Student: The target is 3-dehydroquinate dehydratase from Methanothermobacter thermautotrophicus. What kind of site does this minibinder cover?

Target: MNTKICVPVFEKTAPEVTESAGRAIDAGADILEIRIDGLQNPGEVNIRELIEDIGFPVIATNRSPVEGGHFSGSEDERIKLLMAAAEVADFVDIELSSAREDIERVTGSARRSIVSYHNFRETPSLEALLRIVRMAKEMGDIAKVAVMPENLADTLVVLQLLTFEEDTVAISMGELGKYTRVAAALFGSPITFASMGRGTAPGQMDVDVTRKMIGELMPED

Starting binder: SEEELIERTAALLARVPNPHRVLIELLRYFLPNDGPDDAVRKIANASSALEAFRAFYRFLYEKDERRAQ

Structure prediction before any mutation:
């Protein structure tokens, strides 16, 4: 079991991204997520150089406003920035809700791809999530689903999904779902998302806590 | 079916070195305020990973029932 602990970096300027990346690396991240949609003036930033200068494994993400992101430019601009980042990042993340042509352009530029789905209101049925994951994996290397539980039973749906699908990141958000960020790793999720305090999604834990719990529950000896 | 899903989930859990401890630690660390002591005892005494997971599963549903009133 070799789950990567990812720390999202969400900052307004390139120097802040670089500084925050350094802190995340020092805190024990295995990979960073560079949230391009956090940048105030992303068109003035050389995204390729920013990612190269970090010199650490990166998921490049320009989160769509439709799925909780902060990018304020046109969709064409969002995709072009993401394609440029994809050329140098280890992974790119693009939403399944994006136009099929754009998903293909982004994944075609990338070394590896994550096709993602976010639902901040509810947890769809297991059947619906299976369809989402299978569509995402038709277009990219890894599916990612992050969904909001209304109750504890909803958190089990996320674990159940992992019994059917490999190469899938499954997250139950919020306080109710927080335990799934550890449990999903034990069930084969390749990446789990943690924070250095301020998270980018409800229910993220500190990277220290995440690593400690996974290490204690999955001792390698 | 519900039973099939329980069995599938427990089978993945059984791959870890100590499935019982995993479930107990998850309840104690993440759900301490939901009163997990009875579930922890049932998990600790379970004869298999499947029975341990059944106890975990039932605890989550029982807590949902109380929250729903």
């Amino acid at each position: 079991m070799n789950t990567k602990i990812c720390v999202p970096v969400f900052e307004k300027t390139a120097p802040e991204v670089t500084e925050s990346a350094g802190r995340a690396i020092d805190a024990g991240a295995d990979i960073l997520e560079i949230r391009i949609d956090g940048l105030q003036n992303p068109g003035e930033v050389n995204i390729r150089e920013l990612i190269e200068d970090i010199g650490f494994p990166v998921i490049a993400t320009n989160r769509s406003p439709v799925e909780g992101g902060h990018f304020s430019g046109s969709e064409d601009e969002r995709i072009k920035l993401l394609m440029a980042a994809a050329e140098v990042a280890d992974f790119v993340d693009i939403e399944l809700s994006s136009a099929r042509e754009d998903i293909e352009r982004v994944t075609g530029s990338a070394r590896r791809s994550i096709v993602s789905y976010h639902n901040f209101r509810e947890t769809p049925s297991l059947e619906a999530l299976l369809r989402i994951v299978r569509m995402a994996k038709e277009m990219g290397d890894i599916a990612k689903v992050a969904v909001m539980p209304e109750n504890l039973a909803d958190t089990l749906v996320v674990l159940q999904l992992l019994t059917f699908e490999e190469d899938t990141v499954a997250i139950s958000m919020g306080e109710l779902g927080k335990y799934t960020r550890v449990a999903a790793a034990l069930f084969g999720s390749p990446i789990t998302f943690a924070s250095m305090g301020r998270g980018t999604a409800p229910g993220q834990m500190d990277v220290d806590v995440t690593r400690k719990m996974i290490g204690e529950l999955m001792p390698e000896d | 079916s519900e039973e099939e899903l329980i069995e599938r989930t427990a089978a993945l859990l059984a791959r870890v070195p100590n499935p019982h401890r995993v479930l107990i630690e998850l309840l104690r660390y993440f759900l301490p305020n939901d009163g997990p002591d009875d579930a922890v005892r049932k998990i600790a005494n379970a004869s298999s990973a499947l029975e341990a997971f059944r106890a975990f599963y039932r605890f989550l549903y029982e807590k949902d029932e109380r929250r729903a009133q």

Tutor: A largely helical, hydrophobic surface. The structures, and every verdict on binding, are computed rather than measured. The binder has 69 residues, so higher numbers always belong to the target. Each candidate modifies the best design so far and is compared with it.

Student: True or false: p.Leu5Asn/p.Leu12Ile would boost affinity.

Tutor: False; predicted affinity falls sharply. In helix 1, Leu5 rests against target Leu126, Gln160 and Phe164, whereas polar Asn5 keeps only Gln160. Ile12 retains leucine's partners. Lost hydrophobic packing is a plausible cause, though neither mutation is isolated.

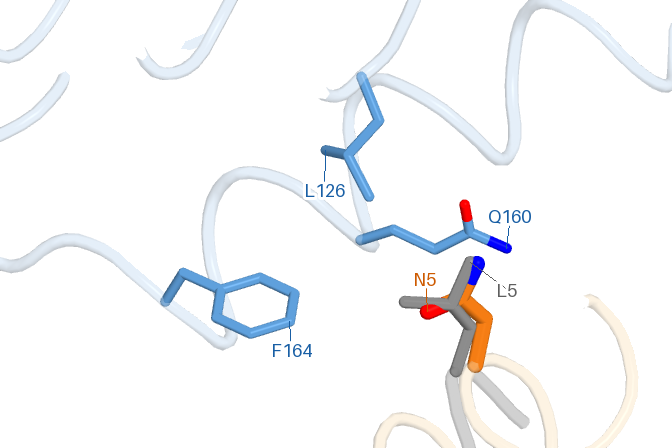
The p.Leu5Asn site, with the old side chain gray, the new one orange, and target Leu126, Gln160 and Phe164 blue. The close-ups each come from a single predicted structure, whose polar contacts are dashed; some don't hold up in repeat predictions, and the text doesn't count them.

Student: Weaker or stronger: the binder with p.Phe56Thr/p.Arg67Leu?

Tutor: Much weaker, by prediction. In helix 4, Phe56 meets target Tyr179 and Arg67 meets Leu152. Neither replacement holds a steady contact, and the binder shifts, perhaps because the shorter side chains cannot reach.

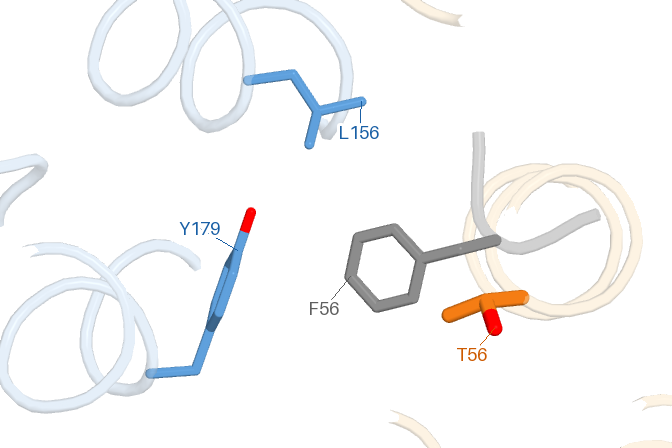
The p.Phe56Thr site with target Leu156 and Tyr179.

Student: Can you tell me whether p.Val22Ala/p.Glu25Ile damages the interface?

Tutor: No, predicted binding benefits, and both mutations carry forward. In helix 2, Ala22 only grazes target Leu186 and Leu217, which valine presses against. Ile25 keeps glutamate's contact with Leu217 and adds Glu216. Replacing a negative charge with a hydrophobic group beside that acidic residue may help, as may reducing bulk at 22.

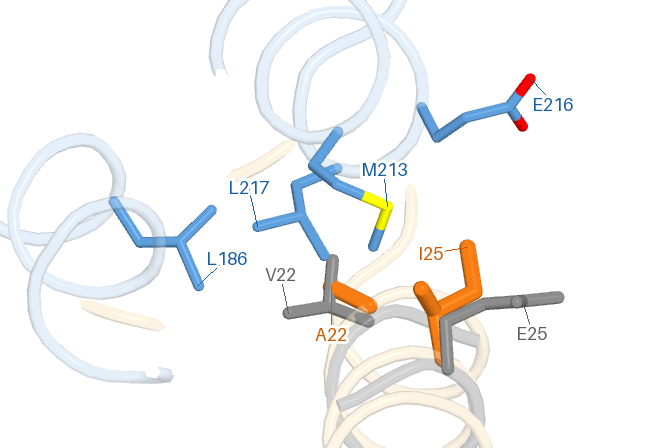
The p.Val22Ala/p.Glu25Ile sites with target Leu186, Met213, Glu216 and Leu217.

Student: What would you expect from p.Leu13Trp?

Tutor: Expect far weaker binding. Leu13 in helix 1 touches target Phe187, and tryptophan adds Leu186, but binder Arg8, Ile25 and Leu26 each lose packing. The large ring probably disturbs the surrounding fit.

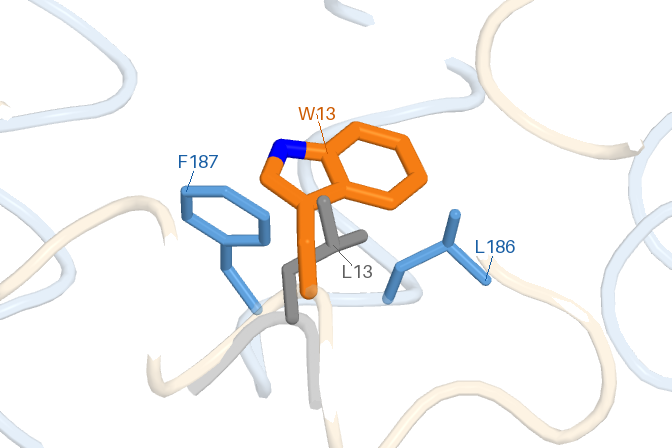
The p.Leu13Trp site with target Leu186 and Phe187.

Student: True or false: p.Leu12Thr/p.Ala22Leu would raise affinity.

Tutor: False; modelled affinity drops steeply. Thr12 keeps target Phe187 but loses Thr163. Leu22 sits more firmly against Leu186 and Leu217, yet binder Ile25 comes away from Glu216 and Leu217. Crowding at 22, reduced hydrophobic surface at 12, or both could be responsible.

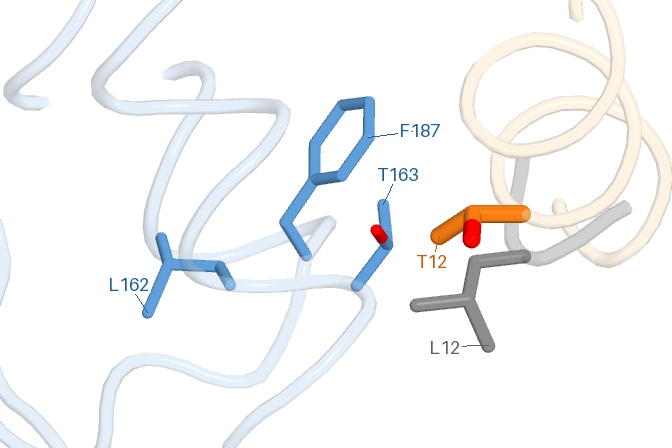
The p.Leu12Thr site with target Leu162, Thr163 and Phe187.

Student: Weaker or stronger with p.Arg21Lys?

Tutor: Neither, by prediction, so arginine stays. From helix 2, Arg21 forms a salt bridge with target Glu216 and a hydrogen bond to its backbone. Lysine sustains neither, suggesting that they contribute little.

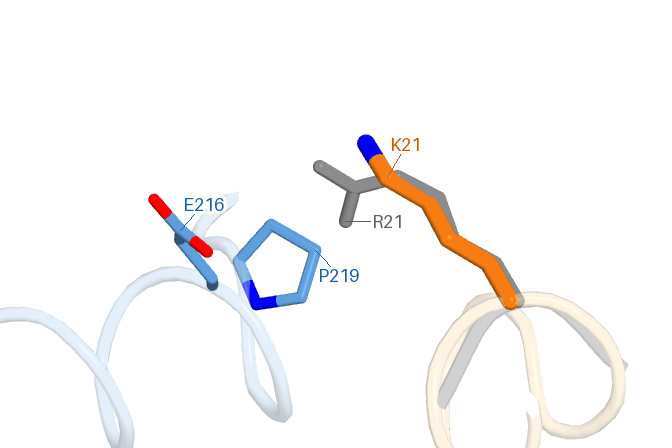
The p.Arg21Lys site with target Glu216 and Pro219.

Student: Does p.Thr9Asn/p.Pro17Val damage the interface?

Tutor: No, predicted binding holds, though neither mutation is kept. Asn9 in helix 1 preserves threonine's contacts with target Thr163 and Phe187 and hydrogen-bonds to the Leu159 backbone. In the loop, Val17 leans on Pro219, which proline only brushes. The new hydrogen bond may merely repay the cost of displacing water.

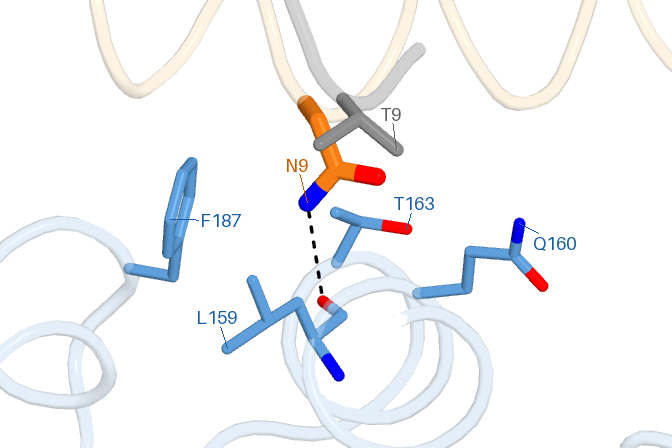
The p.Thr9Asn site with target Leu159, Gln160, Thr163 and Phe187.

Student: What would you expect with p.Leu26Ile/p.Leu31Phe?

Tutor: Expect stronger binding; this becomes the best design so far. Ile26 in helix 2 keeps leucine's partners, target Tyr179, Ala183 and Leu217. Loop residue Leu31 scarcely reaches Leu152, while Phe31 lies against both Leu152 and Tyr179. The ring plausibly fills hydrophobic space, although the gain belongs to the pair.

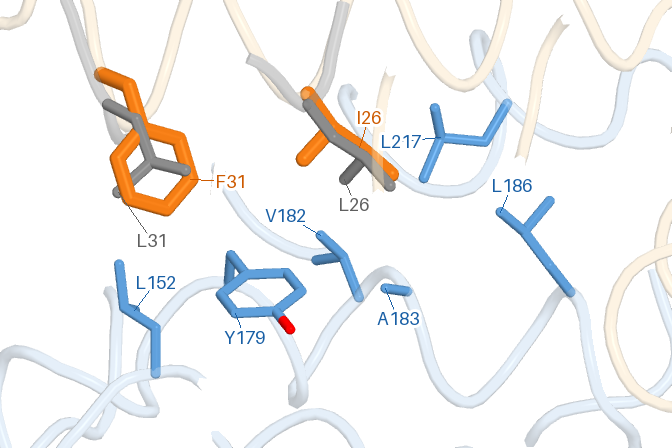
The p.Leu26Ile/p.Leu31Phe sites with target Leu152, Tyr179, Ala183 and Leu217.

Student: True or false: p.Asn18Val/p.Lys63Val would boost affinity.

Tutor: False; computed affinity stays level, and the candidate is set aside. Loop residue Asn18 has no stable partner, whereas valine meets target Leu186 and Phe187. Position 63 touches Leu152 either way. The binder shifts and its Leu5 loses its packing, possibly cancelling any gain.

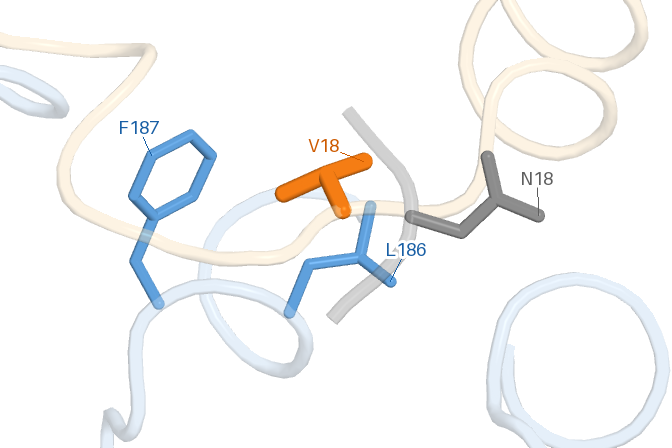
The p.Asn18Val site with target Leu186 and Phe187, the old binder overlaid on the new pose.

Student: Weaker or stronger with p.Thr9Gln/p.Tyr29Arg?

Tutor: Neither, in the model, so the pair is dropped. Gln9 adds target Gln160 to threonine's contacts. In helix 2, Arg29 meets Met213 as tyrosine does, its aliphatic stem perhaps standing in for the ring.

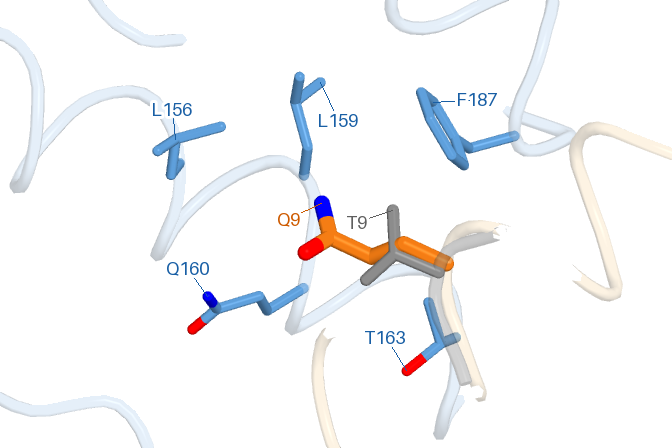
The p.Thr9Gln site with target Gln160, Thr163 and Phe187.

Student: Can you tell me whether p.Lys63Val alone harms the interface?

Tutor: No, predicted binding improves slightly, and the mutation is kept. Both side chains contact target Leu152 from helix 4, while binder Arg67 loses Leu176. Valine may suit a hydrophobic neighbor better, but the contacts don't clearly explain the gain.

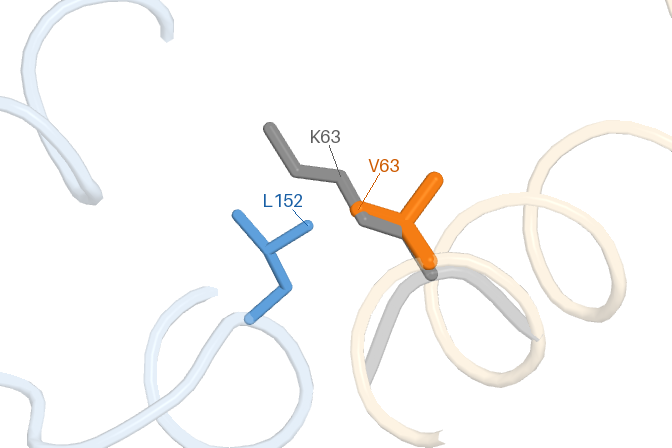
The p.Lys63Val site with target Leu152.

Student: What would you expect from p.Leu12Met/p.Phe30Lys?

Tutor: Expect roughly unchanged binding; neither carries forward. Met12 keeps target Thr163 and Phe187. Phe30 in helix 2 spans Lys178, Tyr179, Val182, Met205 and Met213. Lysine retains only Tyr179 of these, but adds Leu176 and hydrogen bonds to the Glu175 and Leu176 backbones, which may compensate.

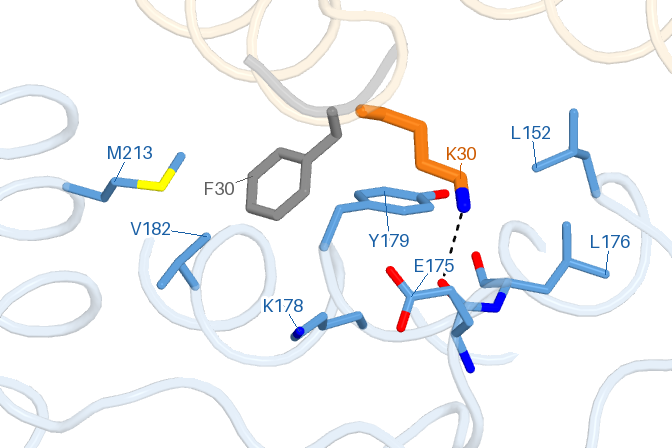
The p.Phe30Lys site with target Glu175, Leu176, Tyr179, Val182 and Met213.

Student: True or false: p.Ile26Trp would increase affinity.

Tutor: False; predicted affinity goes down. Tryptophan keeps target Ala183 and Leu217 but trades Tyr179 for Leu186, which binder Leu13 and Ala22 then lose. The bulky ring seems to displace its neighbors.

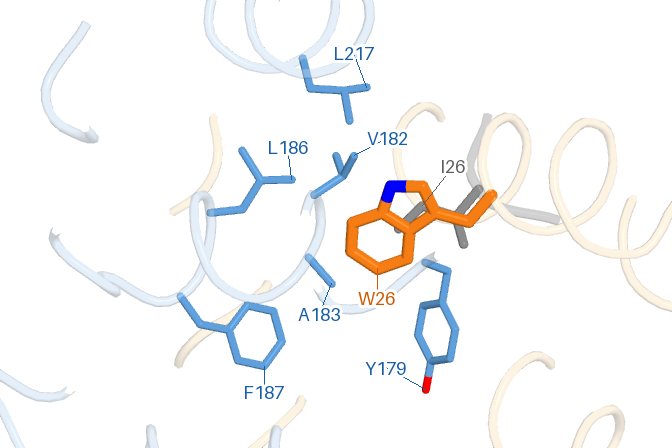
The p.Ile26Trp site with target Tyr179, Ala183, Leu186 and Leu217.

Student: Weaker or stronger with p.Thr9Leu/p.Tyr61Lys?

Tutor: Neither, by prediction, so the pair is not adopted. Leu9 adds target Leu159 and Gln160 to threonine's partners. In helix 4, Lys61 keeps Ala153 but loses tyrosine's contact with Leu156. Gain and loss may balance.

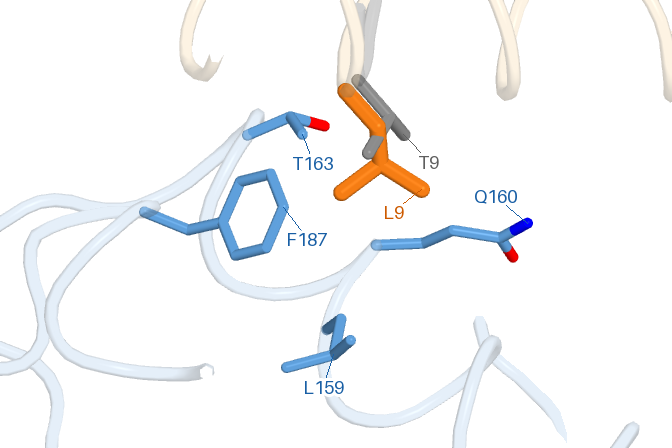
The p.Thr9Leu site with target Leu159, Gln160, Thr163 and Phe187.

Student: Which design is best overall?

Tutor: The one carrying p.Val22Ala/p.Glu25Ile/p.Leu26Ile/p.Leu31Phe/p.Lys63Val, predicted to bind far better than the start.

Its sequence: SEEELIERTAALLARVPNPHRALIIILRYFFPNDGPDDAVRKIANASSALEAFRAFYRFLYEVDERRAQ

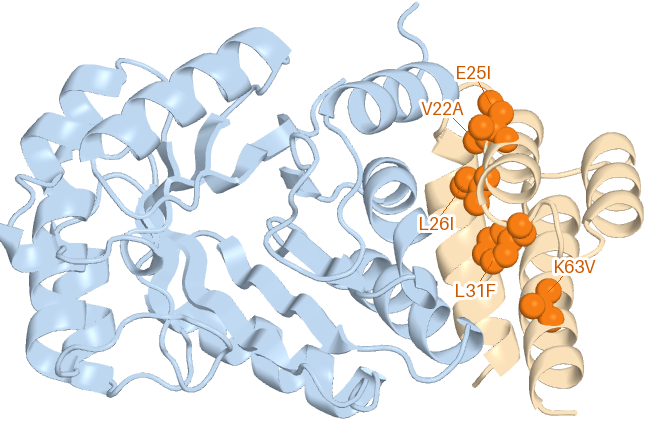
The final complex, with the target pale blue, the binder pale orange and side chains that differ from the start as orange spheres.

Student: What does this target want from a binder?

Tutor: The predictions favor well-fitted hydrophobic side chains. In helix 1, that means Leu5 against target Leu126 and Phe164, and Leu12 and Leu13 against Phe187, with Arg8 hydrogen-bonding to Thr163. In helix 2, it means small Ala22 with aliphatic Ile25 and Ile26 around Leu217. Aromatic Phe31 bridges Tyr179 and Leu152. Helix 4 covers Leu152 and Leu156 with Tyr57, Leu60, Tyr61 and Val63, while Asp64 hydrogen-bonds to the target backbone.

Binder positions 9, 29, 30 and 61 appear tolerant in the combinations tried, and 21 accepts lysine. The predictions disfavor tryptophan at 13 or 26. On paired evidence only, they also caution against a polar residue at 5, beta-branching at 12, bulk at 22, and shortening 56 and 67. A new contact seems most useful when the rest of the interface stays seated.